Mutating a minibinder against a cystatin domain-containing protein

The target was a cystatin domain-containing protein from bacteria.

Target sequence: MSNNSIPGGWTAFNFDLTPEAKKVFTEAVNLVGVTYTPFAFATQVVAGTNYSFLAKAQTVVPNAQTRVVKLHIYQPPQGQPHITQIIDIQP

Starting binder sequence: GMSEEEKDEAFRFLLKLMREAQESPDFDESITEFLLHMATAVLSGEFDEEEGERIRERYLRRLEDDPRARRLLRRLYDRFMRRVRRFLQ

In silico complex, binder last:
Amino acid sequence: MSNNSIPGGWTAFNFDLTPEAKKVFTEAVNLVGVTYTPFAFATQVVAGTNYSFLAKAQTVVPNAQTRVVKLHIYQPPQGQPHITQIIDIQP
Amino acid sequence: GMSEEEKDEAFRFLLKLMREAQESPDFDESITEFLLHMATAVLSGEFDEEEGERIRERYLRRLEDDPRARRLLRRLYDRFMRRVRRFLQ
Repeated sequence: MSNNSIPGGWTAFNFDLTPEAKKVFTEAVNLVGVTYTPFAFATQVVAGTNYSFLAKAQTVVPNAQTRVVKLHIYQPPQGQPHITQIIDIQP
Repeated sequence: GMSEEEKDEAFRFLLKLMREAQESPDFDESITEFLLHMATAVLSGEFDEEEGERIRERYLRRLEDDPRARRLLRRLYDRFMRRVRRFLQ
């Protein structure tokens, strides 16, 4: 039963990061100068899996403001995941 | 303004509200977006009651055709503001 994973539909956000989601995030997010700390994720079934992570982002400089971003990451059925988009959440 | 500790407390409370909102039969994805905008406003250090009201009104407009979701949003906003008003001197 895949009601939570209907093709083309996104799941609700899960605020408890699973080991699999953590691994996808760690493997895809390799950016210098900003620390991303994920606090939630959702998935969408495709050929592979699209992830939408919610994360705090902080530039690695003294007194940098923390902000919230969405990171979209694609995990192919075979191979490494990669970032497809980073979206800043604007006030 | 809020101290770093007060921002963290406010942020954790917003996460609690996001989780609770998704469990409501009145939930709409615009409510998650609303709470995320509140969170980024809080963490940026620019949050005050006027900014909170502007964000609330923006998302109420997006939900103009969904009175149940509008009511849920208002309730979540009021709970958040009641929690943090002391921080907003």

Every structure and outcome described here came from computation, and none was measured in an experiment.

The first variant put tyrosine in place of Met18 on the binder's first helix and phenylalanine in place of His37 on its second, and it was a far poorer predicted binder than the start. Tyr18 still lay against the target's Phe15. Phe37 rested on the target's Gln90 and Pro91, giving up histidine's contact with Ile89 and its hydrogen bond to the Gln90 backbone. The salt bridge from binder Glu33 to target Lys70 also went. Either mutation could have been responsible, and the starting design remained the incumbent, the best so far.

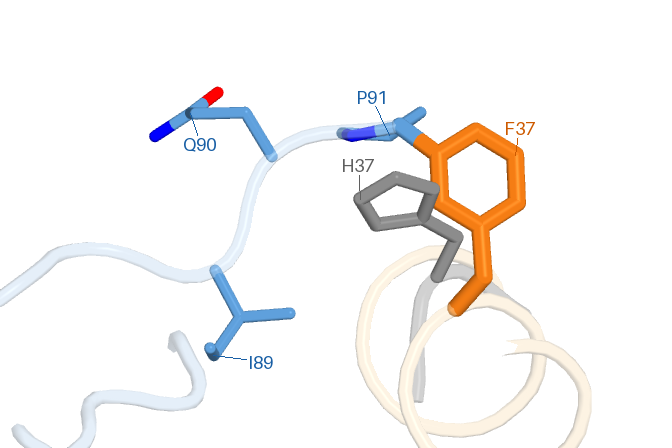
Phenylalanine (orange) in place of the binder's His37 (gray), with the target's Ile89, Gln90 and Pro91 in blue. Dashes in these pictures mark polar contacts in a single prediction; the text goes by what most predictions agree on, which may be fewer bonds.

Aspartate in place of Leu15, on the first helix, gave a far poorer predicted binder. The leucine had nestled against the target's Phe15 and Phe39, and with aspartate the binder could not be placed reliably. The likely reason is that a carboxylate is costly to take out of water, and two phenyl rings offer little in return.

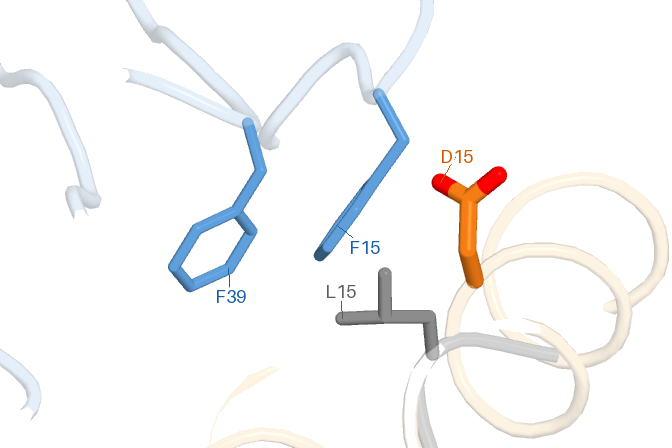
Aspartate in place of binder Leu15, beside target Phe15 and Phe39.

With glutamate in place of Asp8 and valine in place of Leu15, both on the first helix, the design was a better predicted binder. Asp8 had had no consistent partner, whereas glutamate, one carbon longer, formed a salt bridge with the target's Lys56. Valine preserved the hydrophobic contact with target Phe15 and Phe39, and binder Arg19 gained a salt bridge to target Asp16. The credit could not be divided between the mutations, and both were carried forward in the new incumbent.

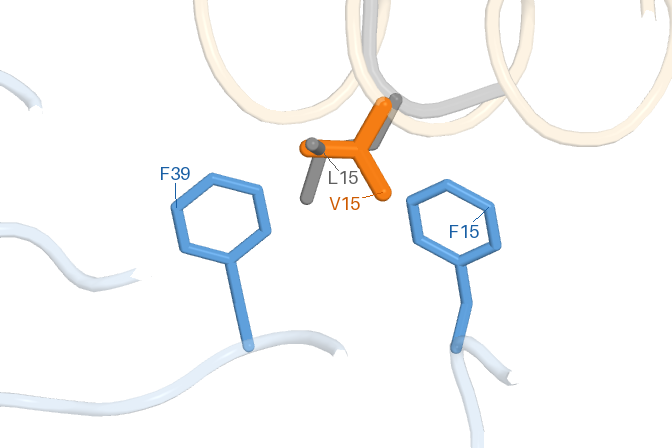
Valine in place of binder Leu15, beside target Phe15 and Phe39.

On the second helix, aspartate in place of Leu36 made a much poorer predicted binder. Leucine had covered Phe39 and Leu54 on the target's strands, while aspartate lay against the target's Val68 and Ile89 instead. These neighbours are all hydrophobic, so the mutation probably both removed useful packing and stranded a charge on an oily surface.

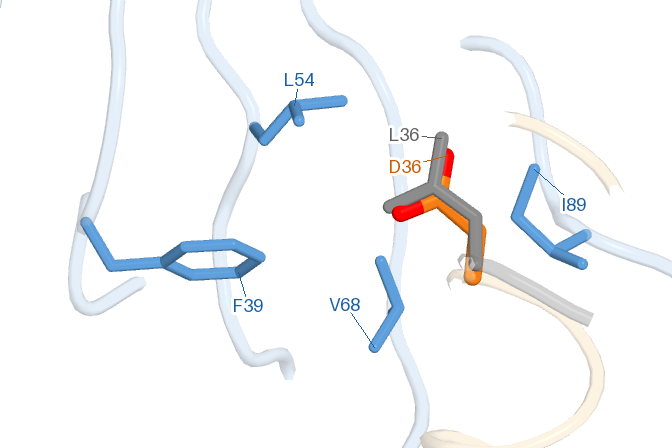
Aspartate in place of binder Leu36, with target Phe39, Leu54, Val68 and Ile89.

Proline in place of Glu29, also on the second helix, left predicted binding about the same. Neither residue made lasting contact with the target. Proline often disrupts a helix, but this position seemed to tolerate it. The incumbent stayed.

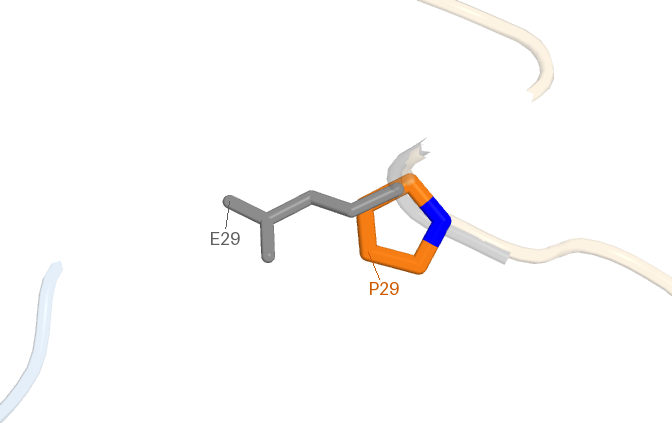
Proline in place of binder Glu29, with no target residue near enough to be drawn.

Leucine in place of His37 produced a comparable predicted binder and was not kept. Histidine had touched the target's Ile89 and hydrogen-bonded to the backbone of Gln90, whereas leucine simply leaned on Gln90 and Pro91. The new packing may have offset the lost bond. The bridge from binder Glu33 to target Lys70 vanished too, so its loss did not always come with a penalty.

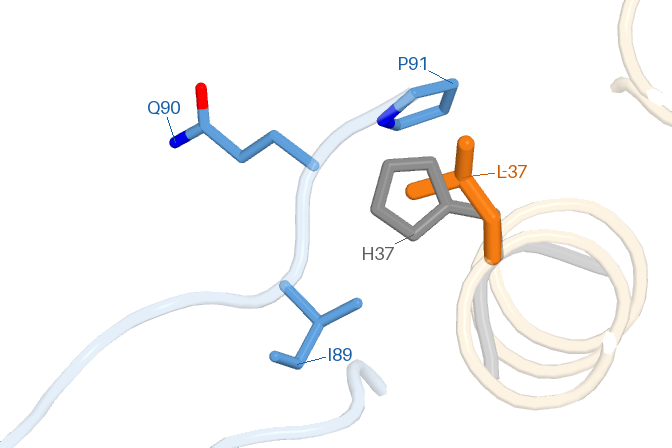
Leucine in place of binder His37, with target Ile89, Gln90 and Pro91.

Further along the second helix, valine in place of Ser44 gave a poorer predicted binder. The hydrogen bond to the target's Gln65 survived, since it came from the binder's backbone. However, binder Thr40 lost its hold on target Val68, and binder Glu33 lost its salt bridge. The branched side chain may have nudged the helix out of position.

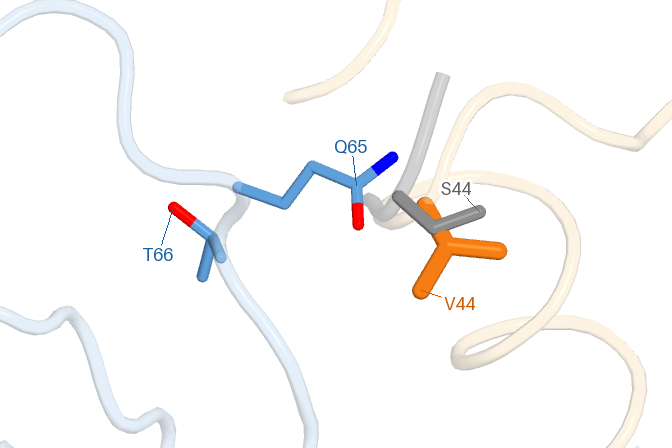
Valine in place of binder Ser44, near target Gln65 and Thr66.

The next variant combined aspartate in place of Gln22, on the first helix, with methionine in place of Ser44, and was a far poorer predicted binder. Gln22 had hydrogen-bonded to the backbone of the target's Phe13, and Ser44 had sat by the target loop carrying Gln65. No dependable model of the complex emerged, so the contacts could not say whether the shorter, charged aspartate or the bulkier methionine mattered more.

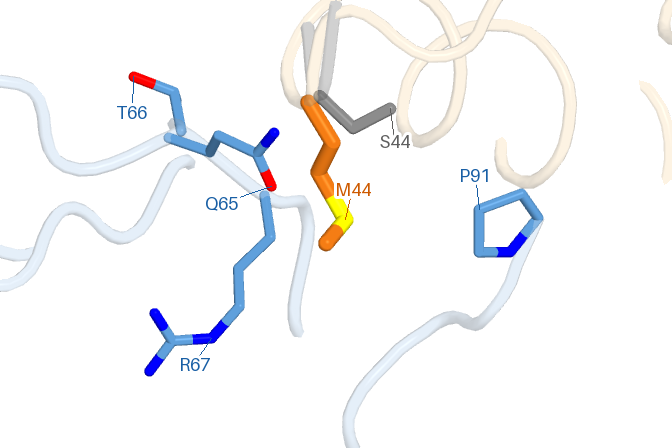
Methionine in place of binder Ser44, with the variant laid onto the incumbent's pose beside target Gln65, Thr66, Arg67 and Pro91.

Leucine in place of Phe11 and lysine in place of Arg19, both on the first helix, yielded a much poorer predicted binder. Phe11 had pressed against the target's Phe39 and Lys56, and Arg19 had lain on the target's Phe15 while pairing with Asp16. The variant's position on the target was uncertain. Although both swaps look conservative, each removes a flat group that suits an aromatic neighbour, which may explain their joint effect.

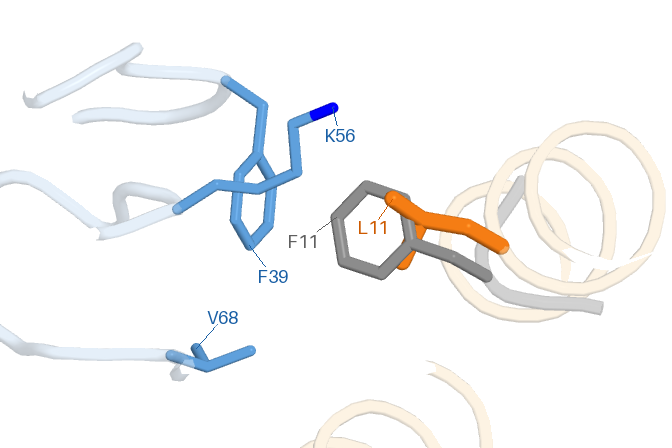
Leucine in place of binder Phe11, with target Phe39, Lys56 and Val68.

With valine in place of Ala39 on the second helix, the design became a poorer predicted binder. Alanine had only grazed the target's Val68. Valine made fuller contact, but binder Thr40 next door lost both its packing and its hydrogen bond with Val68, and binder Glu33 lost its bridge. The extra bulk apparently displaced contacts that were already there.

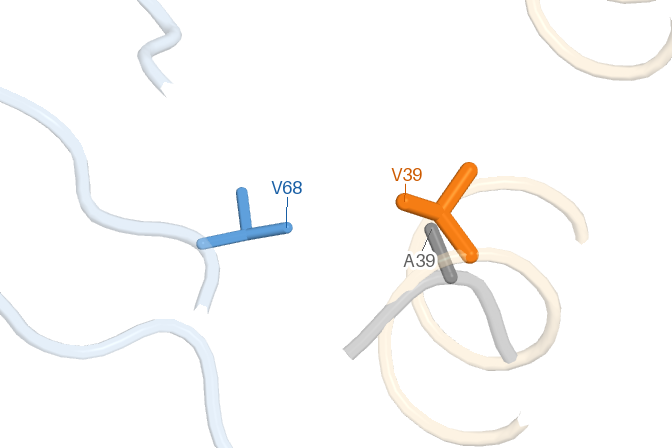
Valine in place of binder Ala39, next to target Val68.

Tyrosine in place of Val15, together with threonine in place of His37, made a poorer predicted binder. Tyrosine kept contact with target Phe15 and Phe39 and added a hydrogen bond to the Phe15 backbone. Threonine touched target Pro91 but lacked histidine's bond to Gln90. Elsewhere, binder Thr40 left target Val68, and binder Leu43 left target Lys56. Gains on the first helix may have been outweighed by losses on the second, though neither mutation was tested alone.

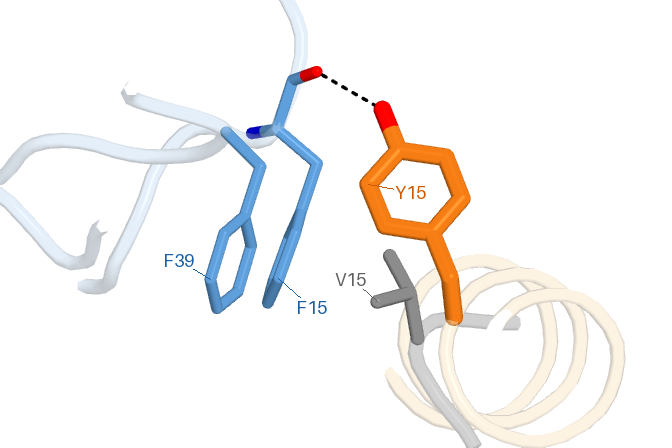
Tyrosine in place of binder Val15, beside target Phe15 and Phe39.

Serine in place of His37 gave a better predicted binder. It gave up the contact with target Ile89, but kept the hydrogen bond to the Gln90 backbone and settled against Pro91. Arg58, on the binder's third helix, also gained a hydrogen bond to the Pro91 backbone. A small polar side chain plausibly let the end of the target chain tuck in, while retaining a bond that phenylalanine, leucine and threonine had not made. This variant became the incumbent.

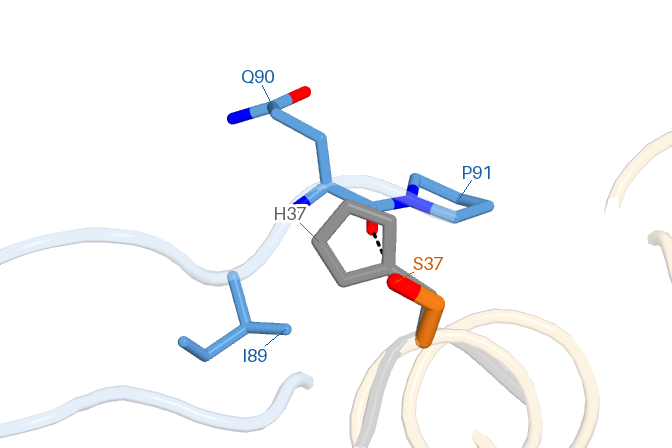
Serine in place of binder His37, with target Ile89, Gln90 and Pro91.

Leucine in place of Val15, with alanine in place of Thr40 on the second helix, was neither a better nor a poorer predicted binder, and the incumbent stood. Leucine met the same target phenylalanines as valine. Alanine still touched target Val68 and Pro91, but lost threonine's hydrogen bonds to the Val68 and Ile89 backbones. Either both mutations mattered little or their effects cancelled.

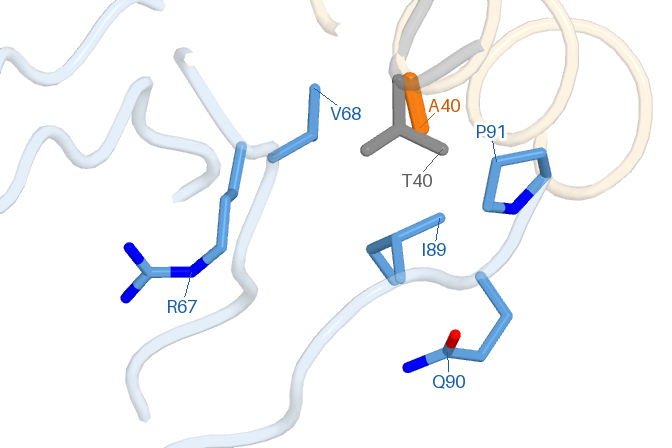
Alanine in place of binder Thr40, with target Arg67, Val68, Ile89, Gln90 and Pro91.

Tryptophan in place of both Glu8 and Thr40 produced a far poorer predicted binder. Trp8 lay against the target's Lys56 but could not form the salt bridge. Trp40 spread over target Arg67, Val68, Gln90 and Pro91 without threonine's hydrogen bonds, while binder Leu36 came off target Phe39 and binder Glu33 lost its bridge. The missing charge, crowding by a large ring, or both could account for the result.

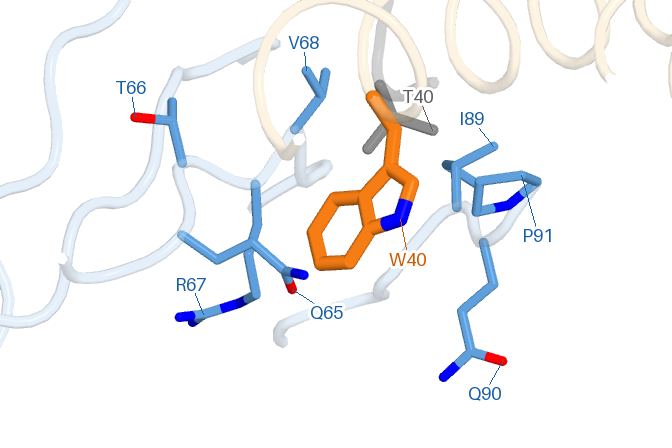
Tryptophan in place of binder Thr40, with target Gln65 to Val68 and Ile89 to Pro91.

Alanine in place of Thr40, on its own, left predicted binding essentially unchanged and was not adopted. The hydrogen bonds disappeared, but contact with target Val68, Ile89 and Pro91 remained, suggesting that fit mattered more here than the hydroxyl. Set beside the earlier alanine variant, this also implied that leucine and valine served about equally well at binder position 15.

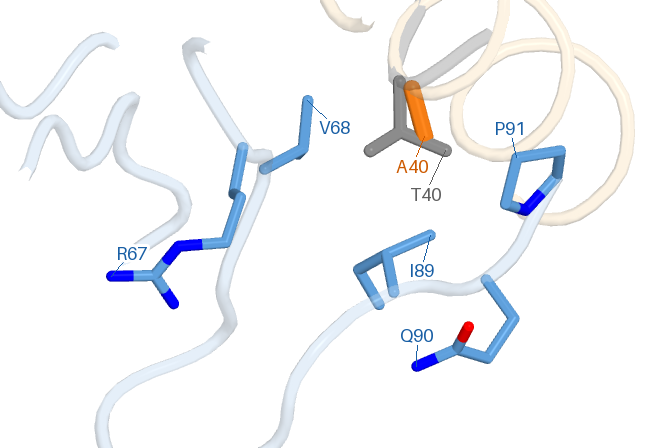
Alanine in place of binder Thr40, among target Arg67, Val68, Ile89, Gln90 and Pro91.

Tyrosine in place of Gln22 resulted in a poorer predicted binder. The ring touched the target's Ala12, Phe13 and Phe15, but glutamine's hydrogen bond to the Phe13 backbone was gone, as was the salt bridge from binder Glu33. This stretch of target loop seemed better served by a well-placed polar partner than by more hydrophobic surface.

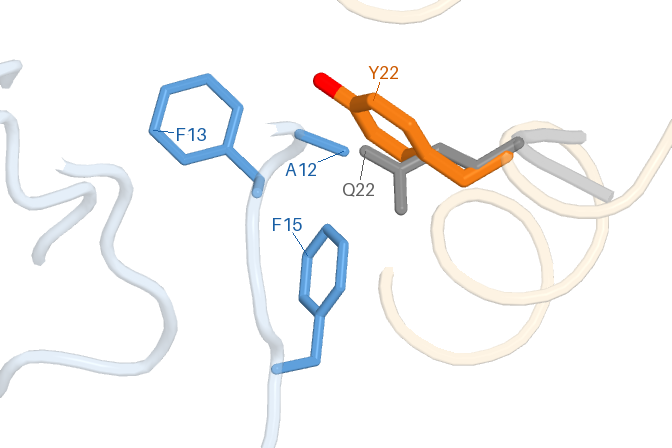
Tyrosine in place of binder Gln22, with target Ala12, Phe13 and Phe15.

Alanine in place of Thr40, paired with asparagine in place of Asp66 in a binder loop, gave a similar predicted binder and did not replace the incumbent. Alanine again rested on target Val68, Ile89 and Pro91, and neither residue at binder position 66 engaged the target steadily. Binder Gln22 picked up some packing against target Phe13, with no evident benefit.

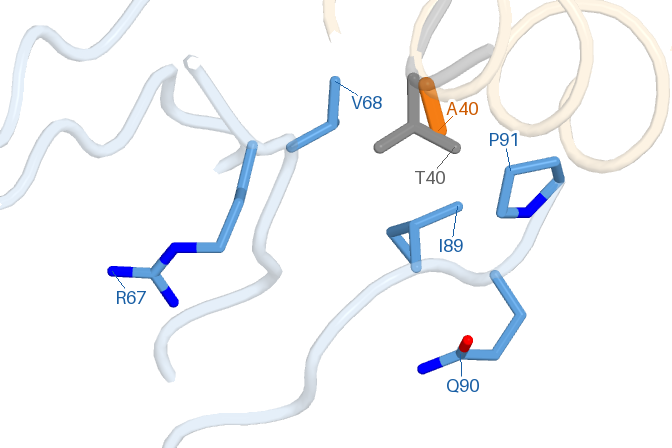
Alanine in place of binder Thr40, near target Arg67, Val68, Ile89, Gln90 and Pro91.

The best design overall therefore carried glutamate in place of Asp8, valine in place of Leu15 and serine in place of His37. It was a far better predicted binder than the start, and its interface was modelled with confidence.

Final binder sequence: GMSEEEKEEAFRFLVKLMREAQESPDFDESITEFLLSMATAVLSGEFDEEEGERIRERYLRRLEDDPRARRLLRRLYDRFMRRVRRFLQ

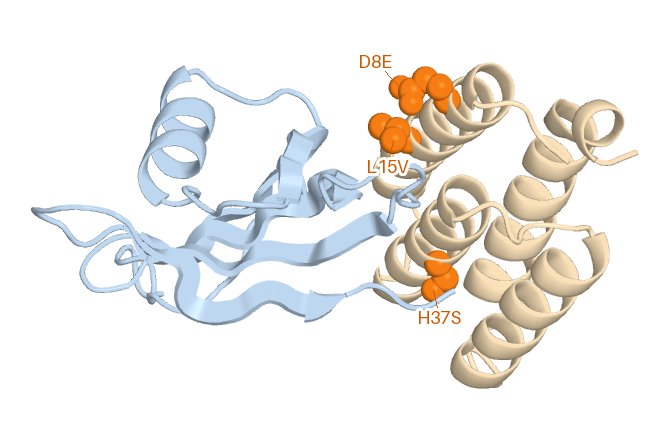
The whole final complex, with the target in pale blue, the binder in pale orange and the side chains that differ from the start as orange spheres.

What the predictions favored was hydrophobic cover for the target's Phe15, Phe39 and Leu54, supplied by the binder's Phe11, Met18, Leu36 and a valine or leucine at position 15. Around that patch, the best design paired binder Glu8, Arg19 and Glu33 with target Lys56, Asp16 and Lys70, respectively, although the last pair appeared dispensable in one variant. The predictions also favored polar partners for the target's backbone: glutamine at binder position 22 for Phe13, and a small serine at 37 for Gln90, with binder Arg58 reaching Pro91.

Along the binder's second helix they favored small side chains, namely alanine at 39, threonine or alanine at 40, and serine at 44. The things to avoid were aspartate at binder positions 15 and 36, added bulk at 39 or 44, and tyrosine at 22. Tryptophan at 8 or 40 and replacement of Phe11 or Arg19 also looked unfavorable, though that evidence came only from paired mutations.